# Review of a minibinder interface on Stigmatella CheA

The binder covered a largely helical surface of CheA, the chemotaxis sensor kinase from Stigmatella. This surface combined a row of glutamates, a patch of hydrophobic and small residues, and an edge bearing arginines.

Target sequence: MGTKDDEVLQEFLQESRDNLAPFEEGLPRLEGEPPSPQLLMDLYRYIHNVKGACGFLRFGGLETLARAGEELLELARQQRLVLAPGHRAALGALAQTLRQGLERIEATGSEAGADDAELLSRLRKLQEGASPAAPASARAPAPQGRS

Starting minibinder, 94 residues: SREERREREMLKALLRLAFRALVALQRGEYGKLPGYARQVREHEGDAARELLEILEDFIREERASKTDEEADEAAYRAEGRLKDWVSKVLRALA

The predicted pose of the binder on its target:
Amino acid sequence: MGTKDDEVLQEFLQESRDNLAPFEEGLPRLEGEPPSPQLLMDLYRYIHNVKGACGFLRFGGLETLARAGEELLELARQQRLVLAPGHRAALGALAQTLRQGLERIEATGSEAGADDAELLSRLRKLQEGASPAAPASARAPAPQGRS
Amino acid sequence: SREERREREMLKALLRLAFRALVALQRGEYGKLPGYARQVREHEGDAARELLEILEDFIREERASKTDEEADEAAYRAEGRLKDWVSKVLRALA
Repeated sequence: MGTKDDEVLQEFLQESRDNLAPFEEGLPRLEGEPPSPQLLMDLYRYIHNVKGACGFLRFGGLETLARAGEELLELARQQRLVLAPGHRAALGALAQTLRQGLERIEATGSEAGADDAELLSRLRKLQEGASPAAPASARAPAPQGRS
Repeated sequence: SREERREREMLKALLRLAFRALVALQRGEYGKLPGYARQVREHEGDAARELLEILEDFIREERASKTDEEADEAAYRAEGRLKDWVSKVLRALA
């Protein structure tokens, strides 16, 4: 898959960017008082959607990064992790890295061209601070807008 | 060949429908799925038949759901099946 003129690729790029924008706008709201459950749900949903779209088109590197961010936010939603400035900074770096990946995909059709191992390690290390919980369902949260 | 080109165009059309279905599932816009299934029905072949099965199974499960949670679980399963289906199609297009 993978030219700029591919219609499904263009739909993927647009959908992913439409999720990243509100994700980025929501990150400053993690400062100060504990974030609301709604803010955490929204951020989780946006990154979950990017993860799903990347996985759909086999952009596995970006999918893996998005999954690590998704897992971090899920821990926060479960109250197993208290978000600190380091978590917000890592989520900001995640959003920027995902955008750069989308730019490479748009230009070349491939996600290749960056080494994201350091960010991935950082996101996974931040998850290690979580308190234990009973085994969780593998189910993702509800998509927005359904009834 | 002409037949190969026609098959590639059909697979691309199915891929677009599958991606739109994925987005709708992610957004909880479940009412869009019957329309996508109807469009898939206009195509022939194993890829179309398999995609249709995924969409129709979701539509049936969502209709039978008693709670939003059950409908969302059905959507999650459909997303996974779509990703598996897409992997096969992308290999065929390579």

The binder met this surface mainly through helices 1 and 4. Each trial made one substitution in the parent, meaning the best design up to that point. All structures and binding effects described here were computed, and however plausible, none was measured.

## The periphery and the target's tail

In trial 1, the E69A variant probably bound about as strongly as the starting design. Neither glutamate nor alanine at this helix 4 position made a steady target contact, which may explain why the charge mattered little. The substitution was not kept.

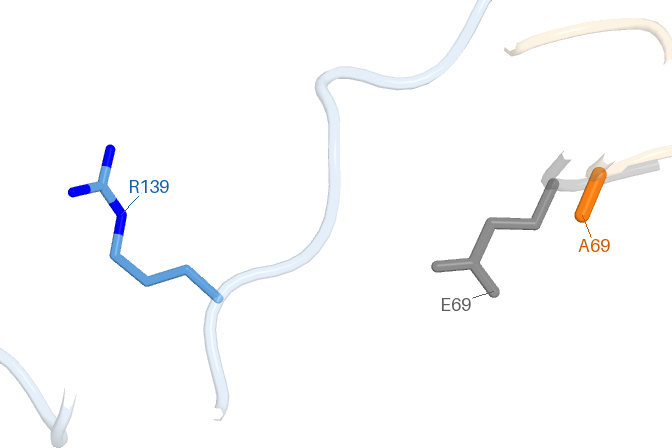
E69A near target Arg139, with the old side chain in gray, the new one in orange and target residues in blue. Throughout, dashed lines are the polar contacts of just the one model drawn; only those that persist from model to model count as bonds in the text.

Y30Q, in trial 2, was neither a gain nor a loss in predicted binding. Binder Tyr30, on helix 2, had rested against Arg146 in the target's C-terminal tail, which glutamine only grazed. Binder Leu15 also lost contact with target Met1. Neither contact appeared important, and the parent stayed unchanged.

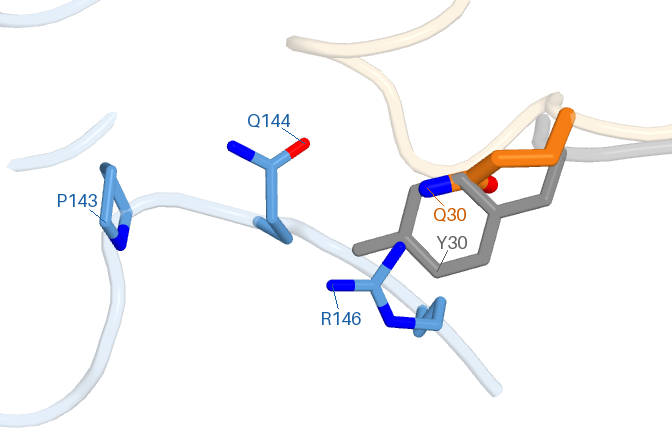
Y30Q with target Pro143, Gln144 and Arg146.

## Helix 1 at the glutamate row

Trial 3, R16L, improved predicted affinity for the target. Binder Arg16 had packed against target Glu7 and formed a salt bridge with it. Leucine gave up the bridge but lay against target Glu7, Val8 and Glu11, while binder Leu15 and Leu90 lost contact with target Met1. Exposed salt bridges often contribute little because water competes for the charges, so covering the valine and the glutamates' nonpolar stems may have been worth more. This variant became the parent.

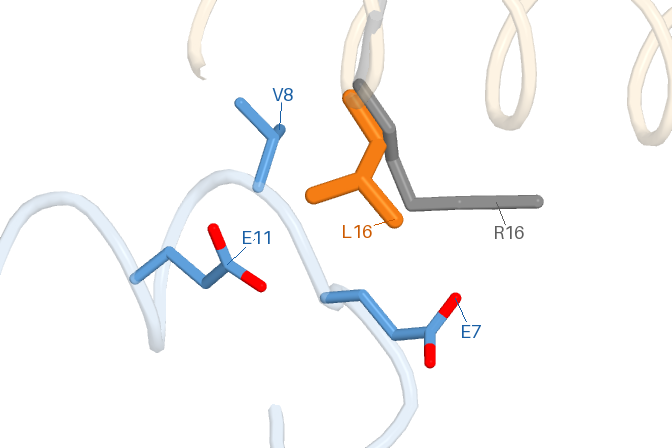
R16L with target Glu7, Val8 and Glu11.

## Around target Asn49 and the tail

Trial 4 compared Q26T with the new parent, and its modelled binding was judged worse. Binder Gln26, on helix 1, had packed against target Asn49 and hydrogen-bonded to its backbone. The shorter, branched threonine only brushed target His48, Asn49 and Pro143, and binder Tyr76 lost contact with target Pro141. Losing these interactions with nothing in return was a plausible cause, and glutamine stayed.

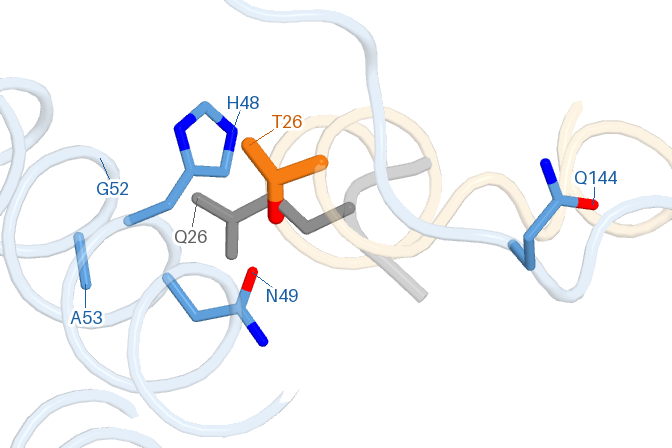
Q26T with target His48, Asn49, Gly52, Ala53 and Gln144.

The D72G variant of trial 5 was expected to bind about as well as the parent. Binder Asp72, on helix 4, had touched target Pro143 and formed a salt bridge with Arg146. Glycine held no steady contact, and binder Tyr76 again parted from target Pro141, suggesting that these tail contacts counted for little. The substitution was set aside.

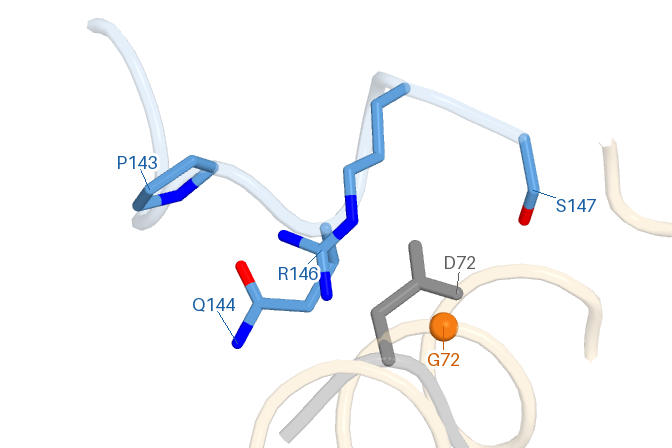
D72G with target Pro143, Gln144, Arg146 and Ser147.

In predicted binding, Q26S in trial 6 was a step backward from the parent. Serine scarcely reached target Asn49 and Pro143 and lacked glutamine's hydrogen bond, while binder Tyr76 came off target Pro141. Like threonine, it seemed too short to engage Asn49, and it was not kept.

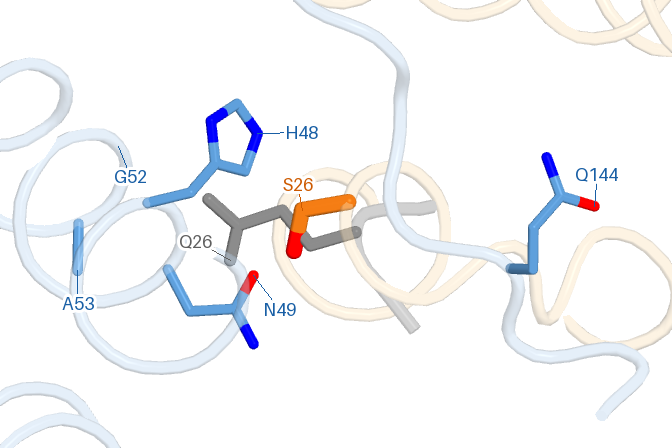
Q26S with target His48, Asn49, Gly52, Ala53 and Gln144.

## The hydrophobic patch and its borders

Trial 7, V23L, greatly weakened predicted affinity. Leucine at this helix 1 position contacted target Glu15, as valine had. Elsewhere, however, binder Leu15 and Ala18 lost their packing against target Phe56, and binder Leu16 lost target Glu11. The longer side chain may have wedged the helix away from the surface. Valine was retained.

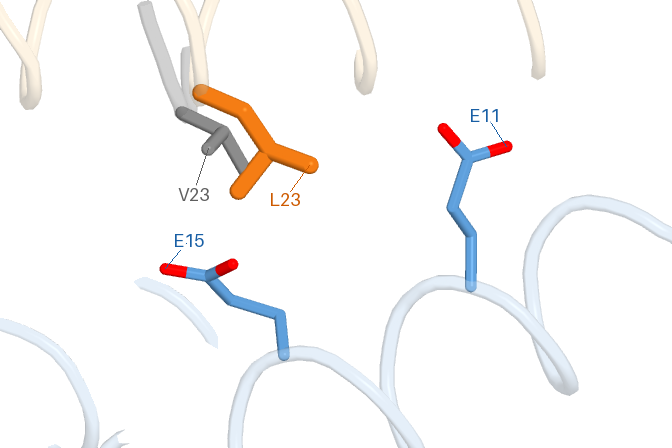
V23L with target Glu11 and Glu15.

When S87D was compared with the parent in trial 8, its computed binding was judged about equivalent. Binder Ser87, on helix 4, had hardly touched target Arg58, whereas aspartate packed against it and formed a salt bridge. Binder Tyr76 lost target Pro141. The new charge pair may only have repaid the cost of shedding water, and it was not carried forward.

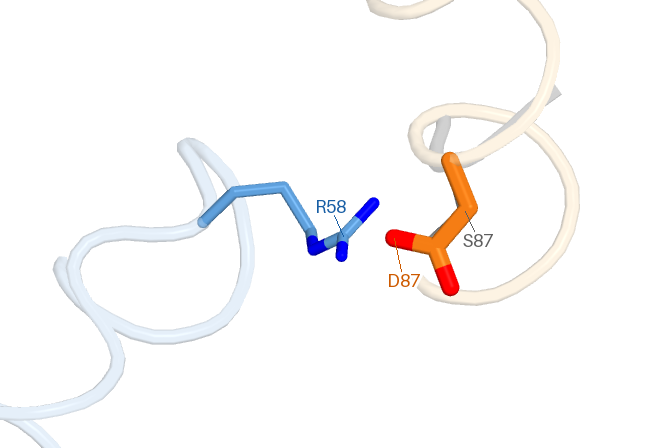
S87D with target Arg58.

In trial 9, the V86A variant was predicted to bind more strongly. Both valine and alanine at this helix 4 position packed against target Phe56, so the contacts did not explain the gain. Alanine favors helices more than valine does, and its smaller size might have let the ring sit more comfortably. The design carrying R16L and V86A became the parent.

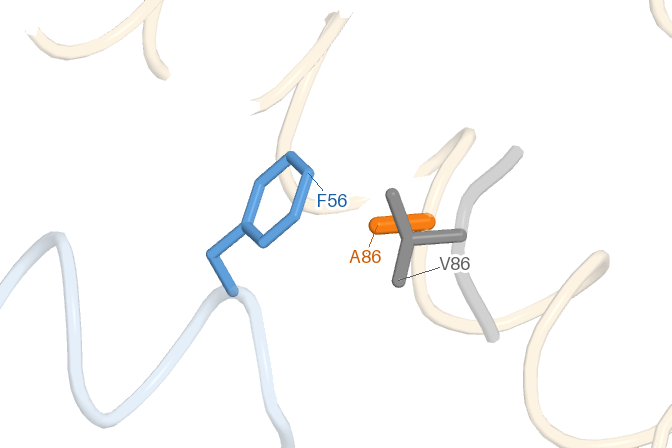
V86A with target Phe56.

V23Y, in trial 10, was a large step backward in modelled binding. Tyrosine kept valine's contact with target Glu15 and added Ala53, so the contacts alone gave no reason for the loss. Taken with V23L, the result suggested that this position had little room for a larger side chain. Valine stayed.

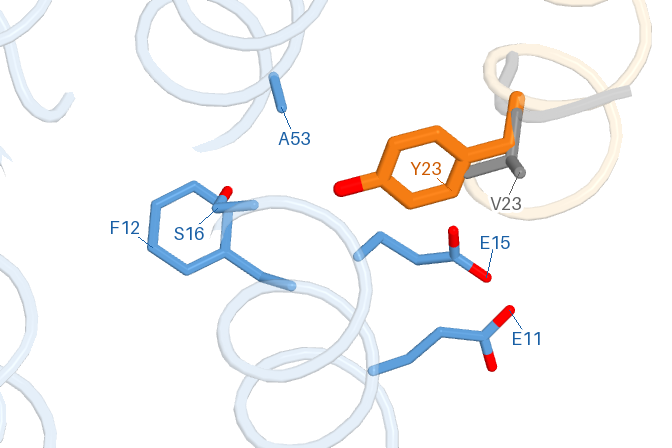
V23Y with target Glu11, Phe12, Glu15, Ser16 and Ala53.

Trial 11, F19D, sharply reduced predicted affinity. Binder Phe19, on helix 1, had nestled among target Val8, Glu11, Phe12, Ala53 and Phe56. With aspartate, the binder could not be placed reliably, so its new contacts were unknown. The substitution presumably removed central hydrophobic packing while bringing a negative charge close to the glutamate row. It was discarded.

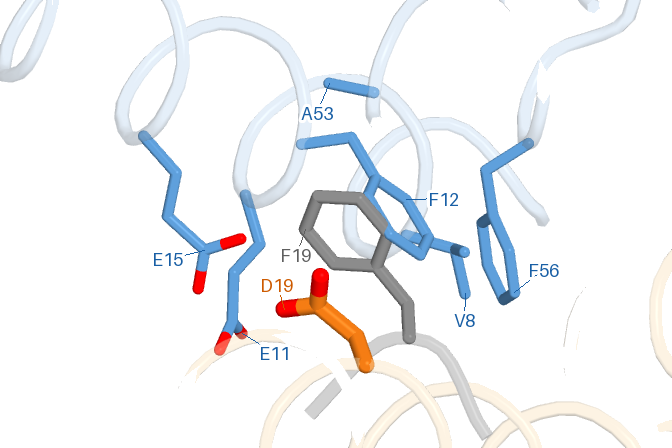
F19D with target Val8, Glu11, Phe12, Glu15, Ala53 and Phe56.

## The polar rim along helix 4

Trial 12 set Y76T against the parent, and predicted binding came out about equal. Binder Tyr76 only skimmed target His48 in this parent, and threonine made a similarly faint contact with target Pro143. There was apparently little to lose here, and the parent was retained.

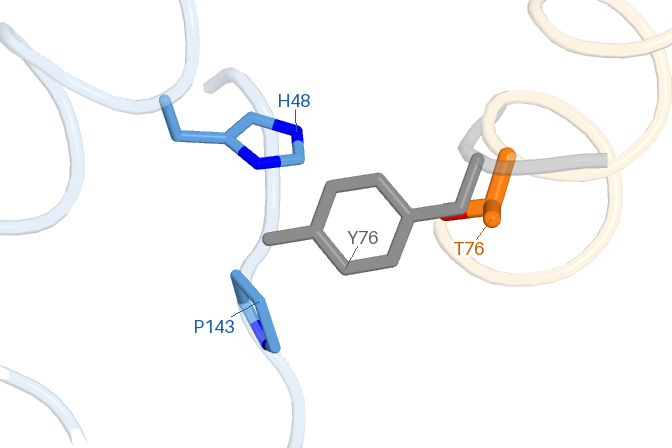
Y76T with target His48 and Pro143.

The E79D variant of trial 13 was expected to bind about as strongly as the parent. Binder Glu79 had hydrogen-bonded to target His48, but aspartate, one carbon shorter, found no steady partner. Binder Gln26 also lost its hydrogen bond to target Asn49, while binder Arg91 no longer sat near the like-charged target Arg58. These changes may have been minor or may have offset one another. Glutamate stayed.

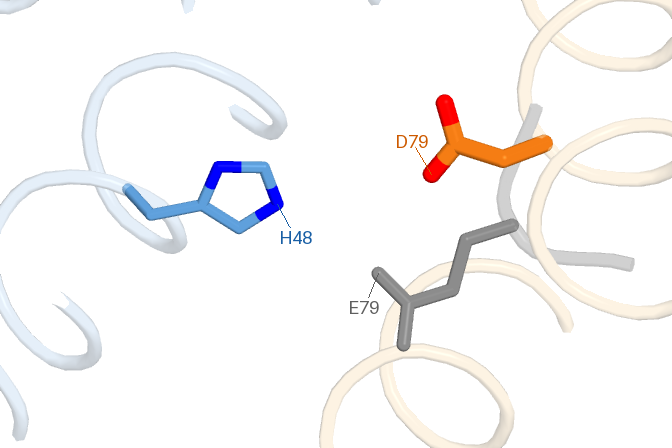
E79D with target His48.

Trial 14 repeated S87D, now alongside V86A, and it was neither a gain nor a loss in computed binding. Aspartate again replaced serine's glancing contact with a salt bridge to target Arg58. Binder Leu15, Asp72 and Tyr76 also gained contacts with target Met1, Gln144 and Ala142, respectively. Such peripheral additions seemed to offer little, and the substitution was not kept.

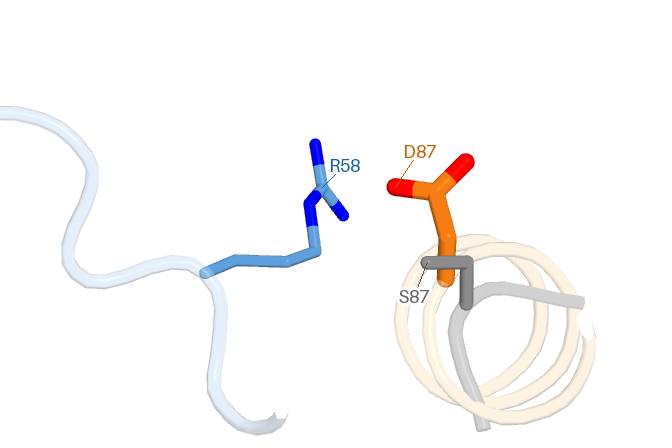
S87D with target Arg58.

## Helix 1 opposite target Asn49

Trial 15, Q26M, left predicted affinity about where it was. Methionine lost glutamine's hydrogen bond but packed against target Asn49 and Gly52. A side chain of similar reach could apparently make up the difference through packing. The parent stayed unchanged.

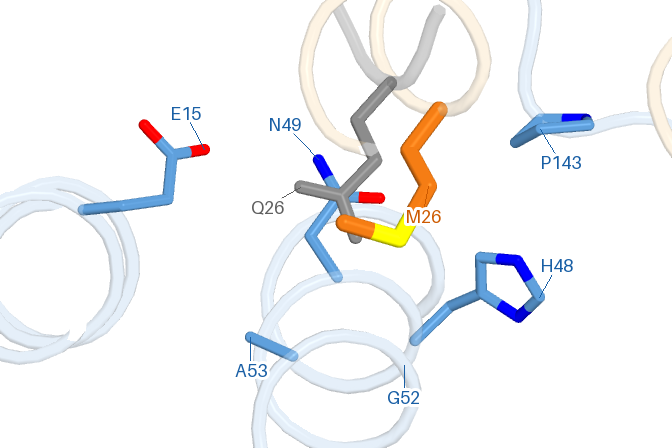
Q26M with target Glu15, His48, Asn49, Gly52, Ala53 and Pro143.

Trial 16 tested Q26S on the parent carrying V86A, and its modelled binding was judged about equivalent. Serine again gave up glutamine's hold on target Asn49, but this time its backbone hydrogen-bonded to the backbone of target Gly145. That bond might account for the difference from trial 6, although other tail contacts had seemed to matter little and the parent had also changed. Glutamine was retained.

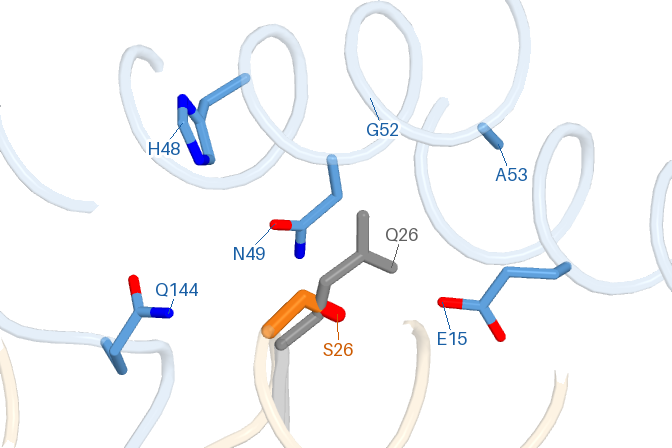
Q26S with target Glu15, His48, Asn49, Gly52, Ala53 and Gln144.

## The interface as a whole

The best design overall carried R16L and V86A. It was predicted to bind far better than the starting design, and its interface was modelled with confidence.

Final sequence: SREERREREMLKALLLLAFRALVALQRGEYGKLPGYARQVREHEGDAARELLEILEDFIREERASKTDEEADEAAYRAEGRLKDWASKVLRALA

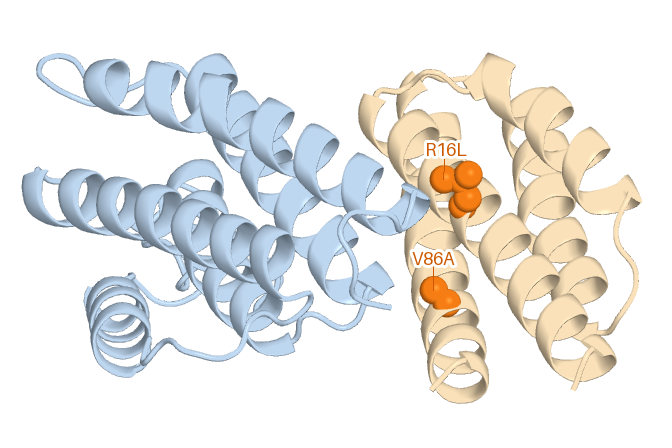
The final complex, with the target in pale blue, the binder in pale orange and the side chains changed by R16L and V86A as orange spheres.

The predictions favored a binder with a closely fitted hydrophobic center. Its aromatic Phe19 sat among target Val8, Phe12, Ala53 and Phe56, while binder Leu15, Ala18, Leu22 and Ala86 surrounded Phe56 and binder Leu90 covered target Leu57 and Arg58. Leucine was preferred to arginine at binder position 16, alanine to valine at 86, and the compact valine to either larger residue at 23. Position 26 was most safely filled by a side chain long enough to reach target Asn49, such as glutamine or methionine.

Around this center, binder Arg20 paired with target Glu7 and Glu11, binder Arg27 with target Glu15, and binder Lys83 with target Glu63, though no trial tested those bridges. Substitutions at binder positions 30, 69, 72, 76, 79 and 87 made little predicted difference, giving scant reason to pursue the target's tail or an extra bridge to its Arg58. The predictions argued for caution with short side chains at binder position 26, and most strongly against added bulk at 23 or an acidic residue in place of Phe19.